Side-chain replacements in a minibinder against a bacterial FlgO domain-containing protein

Target sequence: MCNRIKIQYFSLMFVTFFTLSPLAAFAGNDPSIQGDLRTEIKIAMQALIERNTINDTYRLYDPIKGKLLHLQLVKLHEGIVKKGDYFVSCADFKDAAGNLVDLDFLVLQDGTKMIATQAIIHKANGKKRQYHLEG

Starting binder sequence: QKFKSEEEKEKALKEIKELMKDKDPEVSRMAKIVYRVVKSGIDPDPGDMYKVLQKKYEKVKAAQ

Here is the predicted structure of the unmutated complex.
């Protein structure tokens, strides 16, 4: 019984690899936000991050932990959503201990100008926060 | 959109660096941001950042 599992493991690994399709749905992406608009929203996020960066780390107060975080930007996400009269765009950061911190940025449109006004912690230490911008 | 080569990226970085000196703060401030993003590699589409900066510059110059 146990000695025949070798063939089943090989078949299961092959099927599992094949069924783990590369087709990923971007659940937090609005397809109408493309091209220059998409890029300008990302640039606005960077402007906010830069304004609040001291000695190469982004400073963000975490009201749940009651402390000022020192975050290093890792990656800008591709997904952007519109929530009524504002946009939400995400980025991955890591804290001083190397833990991943997902931030959501609120971006407003003022005519032809994009303005990021705040960041909210969406996920920290693998735990999704109850209050976040993505809903 | 990515740059097609390291040479194209370096040429873009030189142009962006000159735009960081532009007298119009809308151009120079955006150029500083785009320069850092392109140089650091944190965005998967650095060519898109470069194109948006070029369009901003052209729009600002057309309005003068």
């Amino acid at each position: 019984m146990c000695n025949r599992i070798k063939i089943q493991y090989f078949s299961l690994m092959f099927v599992t690899f094949f069924t783990l399709s590369p087709l990923a749905a971007f659940a937090g992406n609005d397809p109408s936000i493309q091209g220059d608009l998409r890029t300008e929203i990302k640039i606005a996020m960077q402007a906010l991050i830069e304004r609040n960066t001291i000695n190469d780390t982004y400073r963000l107060y975490d009201p749940i932990k009651g402390k000022l975080l020192h975050l290093q930007l890792v990656k800008l996400h591709e997904g952007i959503v519109k929530k009524g009269d504002y946009f939400v765009s995400c980025a991955d950061f890591k804290d001083a201990a190397g833990n991943l911190v997902d931030l959501d940025f609120l971006v407003l449109q003022d005519g032809t100008k994009m303005i990021a006004t705040q960041a909210i912690i969406h996920k920290a230490n693998g735990k999704k926060r109850q209050y976040h911008l993505e809903g | 959109q990515k740059f097609k080569s390291e040479e194209e990226k370096e040429k873009a970085l030189k142009e962006i660096k000159e735009l960081m000196k532009d007298k119009d703060p809308e151009v120079s401030r955006m150029a500083k941001i785009v320069y850092r993003v392109v140089k650091s590699g944190i965005d998967p589409d650095p060519g898109d950042m470069y194109k948006v900066l070029q369009k901003k510059y052209e729009k600002v110059k057309a309005a003068q």

All structures and outcomes here are computed rather than measured, with each effect drawn from a comparison of predicted interfaces.

Round 1 scores R36N/P44L/K55R against the starting binder, the first baseline. Predicted verdict: neutral. On the binder's second helix, N36 trades a salt bridge with target E50 for a hydrogen bond. The loop residue L44 reaches target K75 as well as E78, and R55 on the third helix keeps the salt bridge to target D36. Both target carboxylates retain a polar partner, which may explain the tie. The baseline stays.

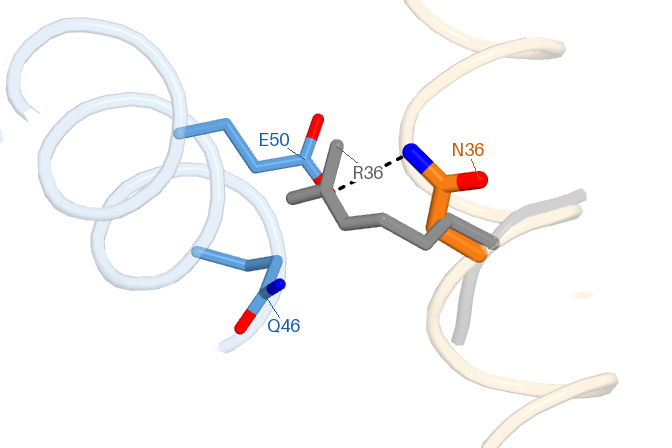
R36N near target Q46 and E50, with the old side chain gray, the new one orange and target residues blue. Each close-up shows one of several predicted models, with close polar atoms joined by dashes; only those that persist from model to model count as bonds in the text.

In round 2, following R36Y/D43S/K55R, the target is predicted to be bound worse than by the baseline. Binder Y36 leaves target E50 for Q46. In the loop, the short S43 loses the salt bridge to target K42 and only grazes L76. R55 behaves as before, so the two lost charge pairs are the likelier cause.

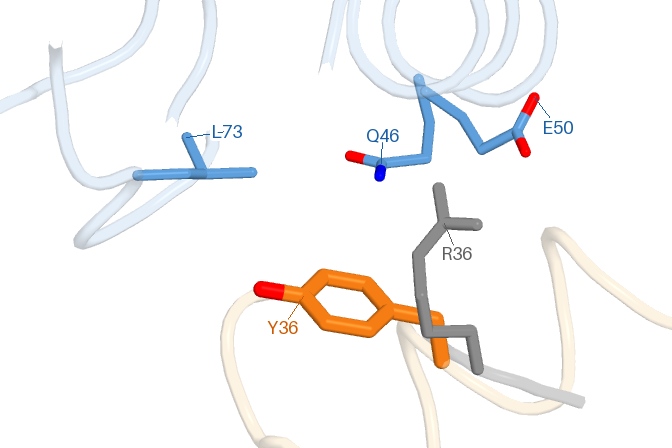
R36Y with target Q46, E50 and L73.

In round 3, D48H/K55M presumably makes the binder inferior to the baseline in predicted binding. H48, on the third helix, meets target G35 and hydrogen-bonds to D36, but the uncharged M55 cannot keep the salt bridge to that aspartate. Binder D43 gains a salt bridge to target R38, while binder R36 loses its packing against E50. The new contacts apparently do not cover the losses.

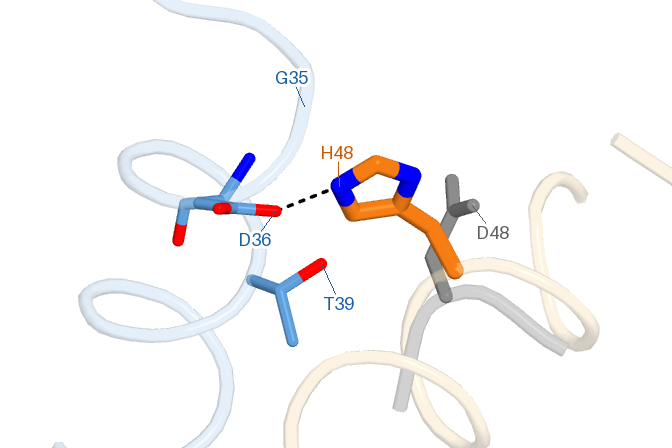
D48H with target G35, D36 and T39.

Round 4 scores V34F/I42V/V52N. Predicted verdict: a large loss. No reliable pose emerges, so only the old contacts offer clues. Binder V52 lay against target D36, T39 and I43, and binder I42 against L73. Making one polar and shortening the other may weaken both patches, while a bulky F34 may crowd the second helix.

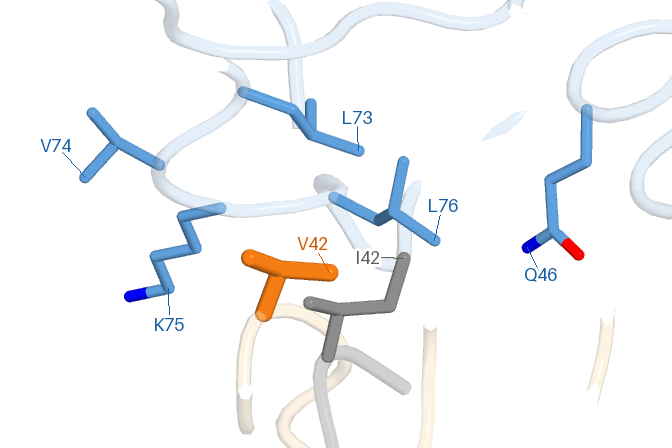
I42V with target Q46, L73, V74, K75 and L76.

In round 5, following D43Q/V52Y/Y57A, the target is expected to be bound better than by the baseline. Binder Q43 gives up the salt bridge to target K42 and hydrogen-bonds to the backbone of V74 and L76, a natural role for an amide beside a strand. Binder Y52 covers target D36, T39 and I43 as valine did, and adds packing and a hydrogen bond with E40. Binder position 57 has no steady target contact either way.

The pose shifts, bringing binder P44 onto target L76 and taking binder I42 off L73. The new hydrogen bonds plausibly drive the gain, though no replacement is tested alone. All three carry forward as the baseline.

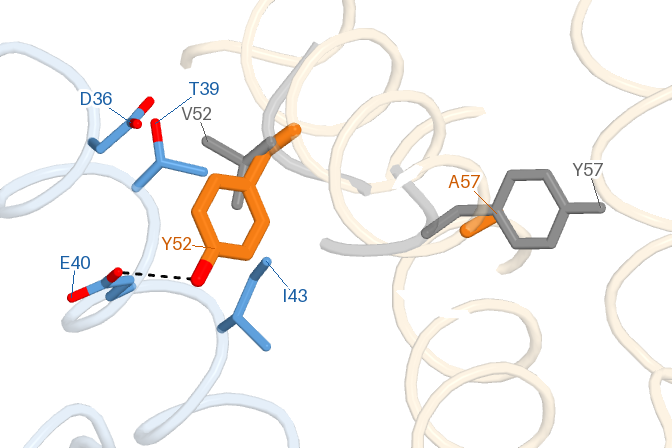
V52Y and Y57A with target D36, T39, E40 and I43.

In round 6, M30I/Y52F/K55N presumably leaves the binder far inferior to the baseline in modelled binding. F52 touches the same target residues as tyrosine but has no hydroxyl for E40. N55 loses the salt bridge to target D36, and I30, on the second helix, nearly loses target I43. Binder Q43 also lets go of the target strand's backbone, so the damage may be spread over several sites.

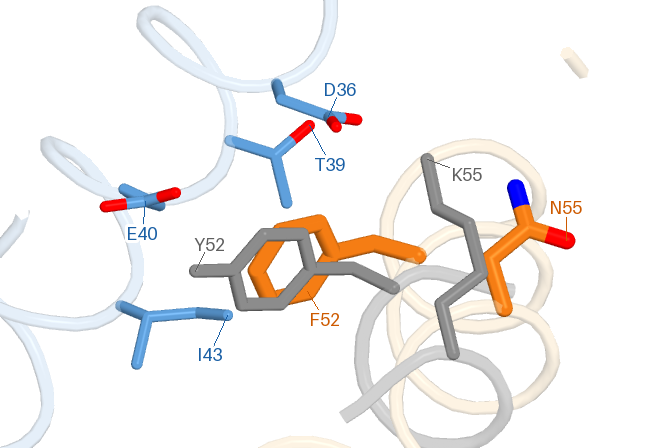
Y52F and K55N with target D36, T39, E40 and I43.

Round 7 scores K32E/I33P/D45V. Predicted verdict: a large loss, with no dependable pose. Binder I33 sat against target I43, Q46 and A47, and proline is likely to distort the second helix there. V45 cannot keep the salt bridge that binder D45 makes with target R38 in this baseline, and E32 puts a negative charge near target E50.

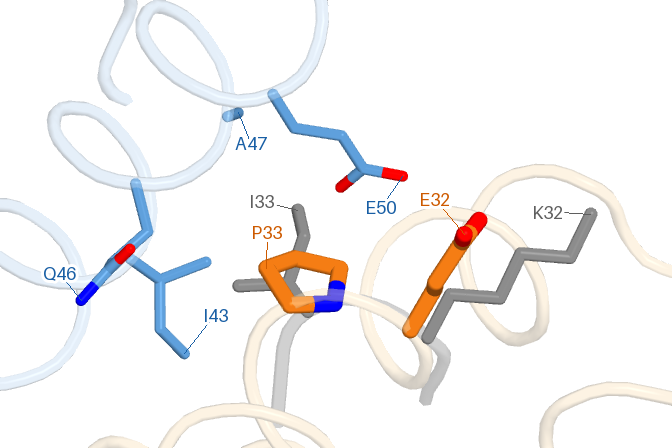
I33P and K32E, laid onto the earlier design's pose, with target I43, Q46, A47 and E50.

In round 8, following I33T/I42Q, the target is predicted to be bound far worse than by the baseline. Binder T33 hydrogen-bonds to target E50 but withdraws from I43 and A47. Binder Q42 bonds to the backbone of target L73 and L76, while its neighbour Q43 loses its own bonds to that strand. The added hydrogen bonds seem a poor exchange for nonpolar contact and the earlier loop arrangement.

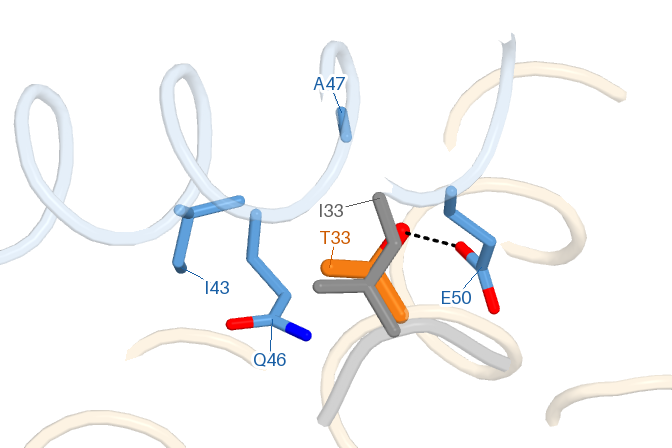
I33T with target I43, Q46, A47 and E50.

In round 9, I33Q/P44R/D48Q presumably makes the binder far inferior to the baseline in predicted binding. The complex has no trustworthy pose. Q33 brings a polar group to the nonpolar target I43 and A47, and R44 removes a proline that rested on target L76 and may have stiffened the loop. Binder D48 had only brushed target T39.

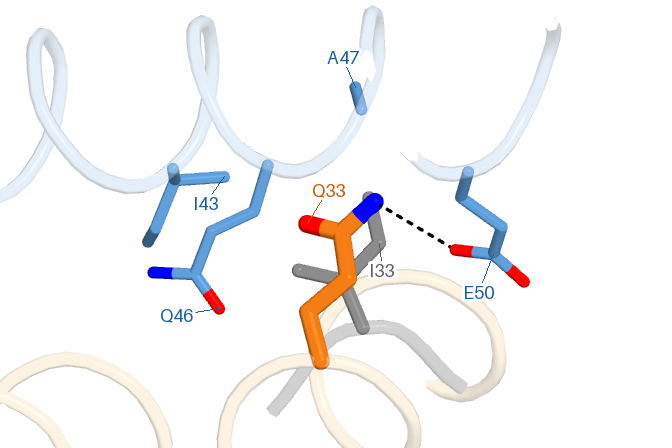
I33Q with target I43, Q46, A47 and E50.

Round 10 scores I33W/M49D. Predicted verdict: a large loss, again without a reliable pose. Tryptophan is hydrophobic but may be too big for the space binder I33 fills. On the third helix, M49 lay along target K42 and I43, and aspartate substitutes a short, charged group that would be costly to bury.

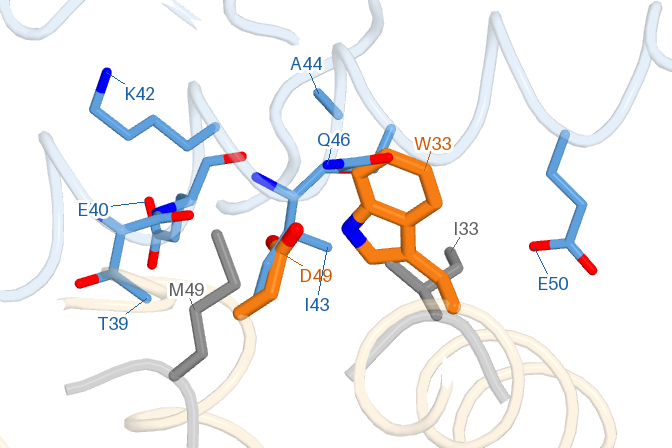
I33W and M49D, laid onto the earlier design's pose, with target T39, E40, K42, I43, A44, Q46 and E50.

In round 11, following I33T/Q43N/Y52H, the target is expected to be bound far worse than by the baseline. This time binder T33 keeps the isoleucine's partners and bonds to target E50, so its contacts do not explain the drop. Binder N43, one carbon shorter than glutamine, no longer bonds to the backbone of target V74 and L76. Binder H52 keeps the hydrogen bond to target E40 but loses I43. Reach may matter at both positions.

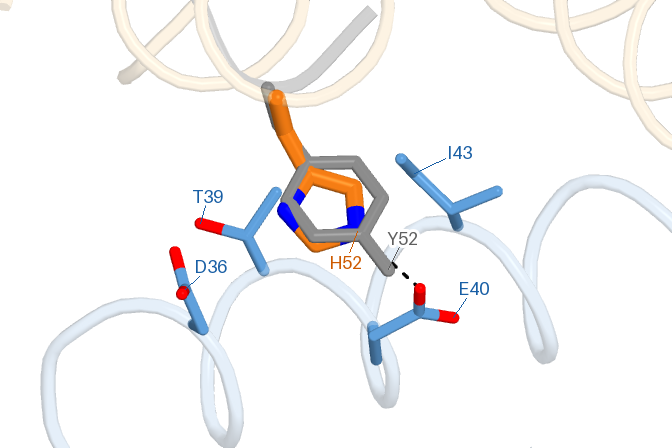
Y52H with target D36, T39, E40 and I43.

In round 12, K32S/K55L presumably leaves the binder far inferior to the baseline in computed binding, and no credible pose remains. Binder K32 only skimmed target E50, whereas K55 formed a salt bridge with target D36. That bridge is the more obvious loss, although both replacements remove positive charge facing an acidic target helix.

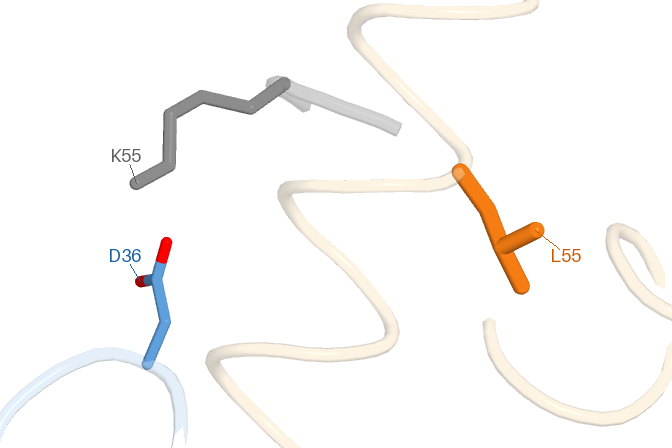
K55L, laid onto the earlier design's pose, with target D36.

Round 13 scores K9R/R36K/E58A. Predicted verdict: gain. Binder R36 has no steady target contact in the baseline, and K36 restores both packing and a salt bridge with target E50. Binder Q43 also settles against target K75, while binder M30 and I33 come off target I43. Positions 9 and 58, on the binder's first and third helices, make no lasting target contact. The restored charge pair is the simplest explanation, though it is not isolated. This design becomes the baseline.

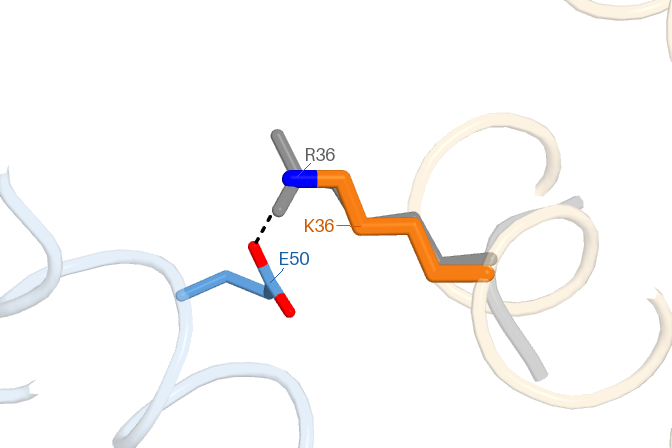
R36K with target E50.

In round 14, following K36A/P44T/M49Y, the target is predicted to be bound far worse than by the baseline. Binder A36 cannot reach target E50. T44 hydrogen-bonds to target E78 but leaves L76, and binder Q43 loses target K75 and its bond to the L76 backbone. Y49 keeps the methionine's partners, so the contacts point more toward position 36 and the loop.

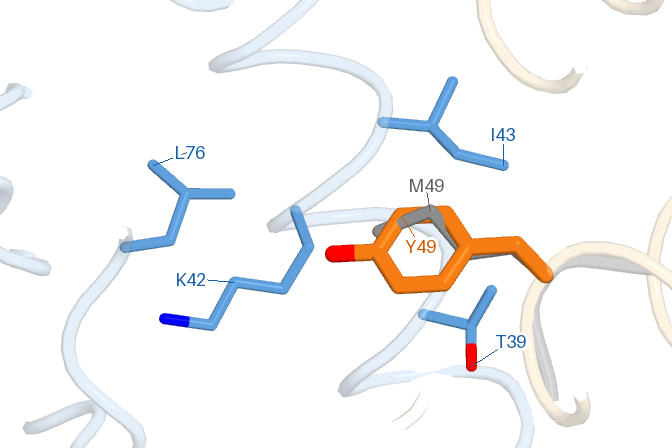
M49Y with target T39, K42, I43 and L76.

In round 15, V37T/M49F/Y52M presumably makes the binder far inferior to the baseline in predicted binding. No pose is dependable. M52 lacks both the ring and the hydroxyl that engaged the target helix. A rigid F49 may fit target K42 and I43 less well than methionine, and T37 adds polarity where the second helix's valine met target Q46.

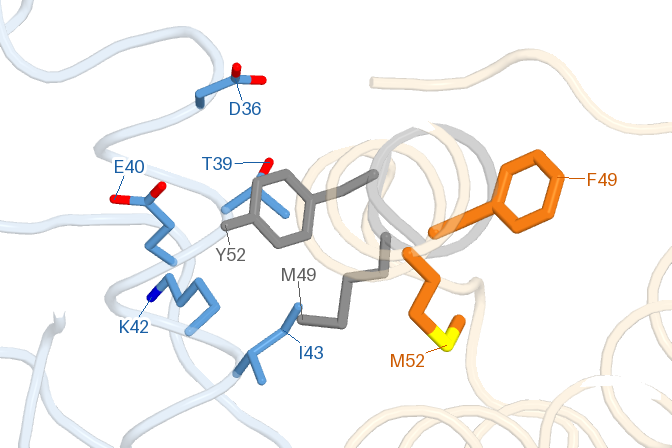
Y52M and M49F, laid onto the earlier design's pose, with target D36, T39, E40, K42 and I43.

Round 16 scores I42W/Y52T. Predicted verdict: a large loss. Binder T52 hydrogen-bonds to target D36 instead of E40 and falls short of I43. Binder W42 leans on target Q46, where isoleucine had grazed V74 and K75, and binder Q43 again loses target K75 and the L76 bond. Binder M30 and I33 return to target I43, apparently without making up the difference.

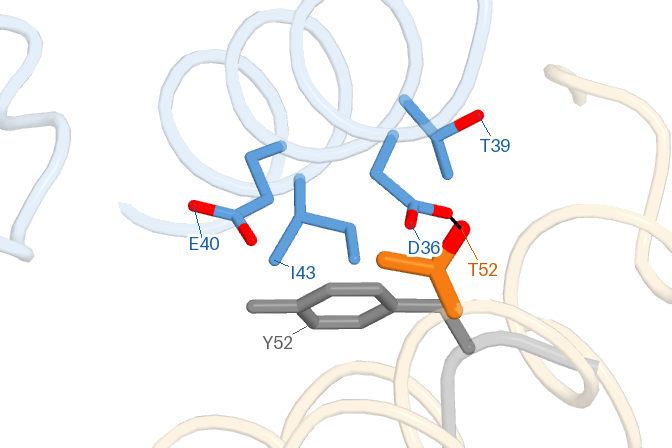
Y52T with target D36, T39, E40 and I43.

In round 17, following I42Y/P44N/D48Y, the target is expected to be bound far worse than by the baseline. Binder Y42 rests on target L73 and makes a backbone hydrogen bond with L76, N44 bonds to target K75 and E78, and Y48 hardly meets target T39. However, position 44 leaves target L76, binder Q43 loses target K75 and the L76 bond, and binder D45 loses its salt bridge to target R38. The loop's new contacts seem to displace more useful ones.

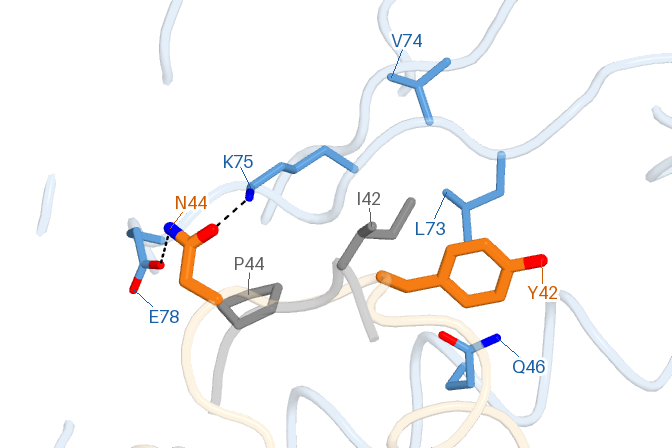
I42Y and P44N, with the old binder laid onto the new pose, beside target Q46, L73, V74, K75 and E78.

In round 18, L19Y/K39A presumably makes the binder superior to the baseline in predicted binding. Neither position, on the binder's first and second helices respectively, holds a steady target contact before or after. Binder I42 gains a backbone hydrogen bond to target K75. The replacements may act indirectly by adjusting the fold or loop, but the contacts do not show how. Both carry forward.

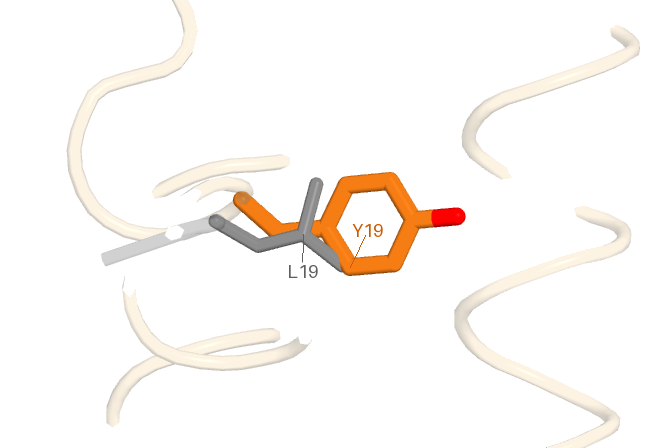
L19Y, with no target residue close enough to be drawn.

The best design overall is that of round 18, carrying K9R/L19Y/R36K/K39A/D43Q/V52Y/Y57A/E58A. It is predicted to bind far better than the starting binder, with a confidently modelled interface.

Final binder sequence: QKFKSEEEREKALKEIKEYMKDKDPEVSRMAKIVYKVVASGIQPDPGDMYKYLQKKAAKVKAAQ

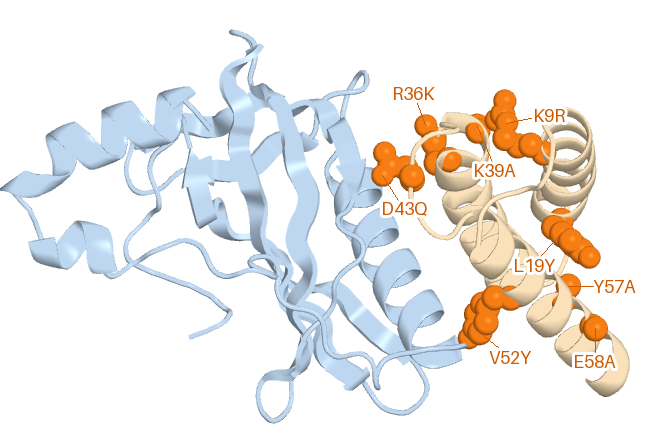
The whole final complex, with the target pale blue, the binder pale orange and side chains that differ from the start shown as orange spheres.

The predictions favor a binder that covers the target helix from D36 to E50 and holds the neighbouring strand with a loop. Along the helix, they favor a moderately sized nonpolar group at binder position 33, as in isoleucine against target Q46 and A47, with binder V37 by target Q46 and a flexible M49 over target K42 and I43. Tyrosine suits binder position 52, apparently because it both reaches target I43 and hydrogen-bonds to E40. The acidic ends are best met by positive charge at binder position 55 for target D36 and by lysine at position 36 for target E50, though asparagine there is tolerated in one early combination.

In the binder's loop, the predictions favor I42 with its backbone bonded to target K75, a glutamine at 43 long enough to reach the backbone of target V74 and L76, P44 against target L76 and E78, and D45 paired with target R38. They disfavor polar, bulky or helix-breaking residues at binder position 33, charge or rings at 49, an uncharged 55, and loop changes that add contacts while displacing Q43. Because every round combines replacements, each of these preferences remains an inference.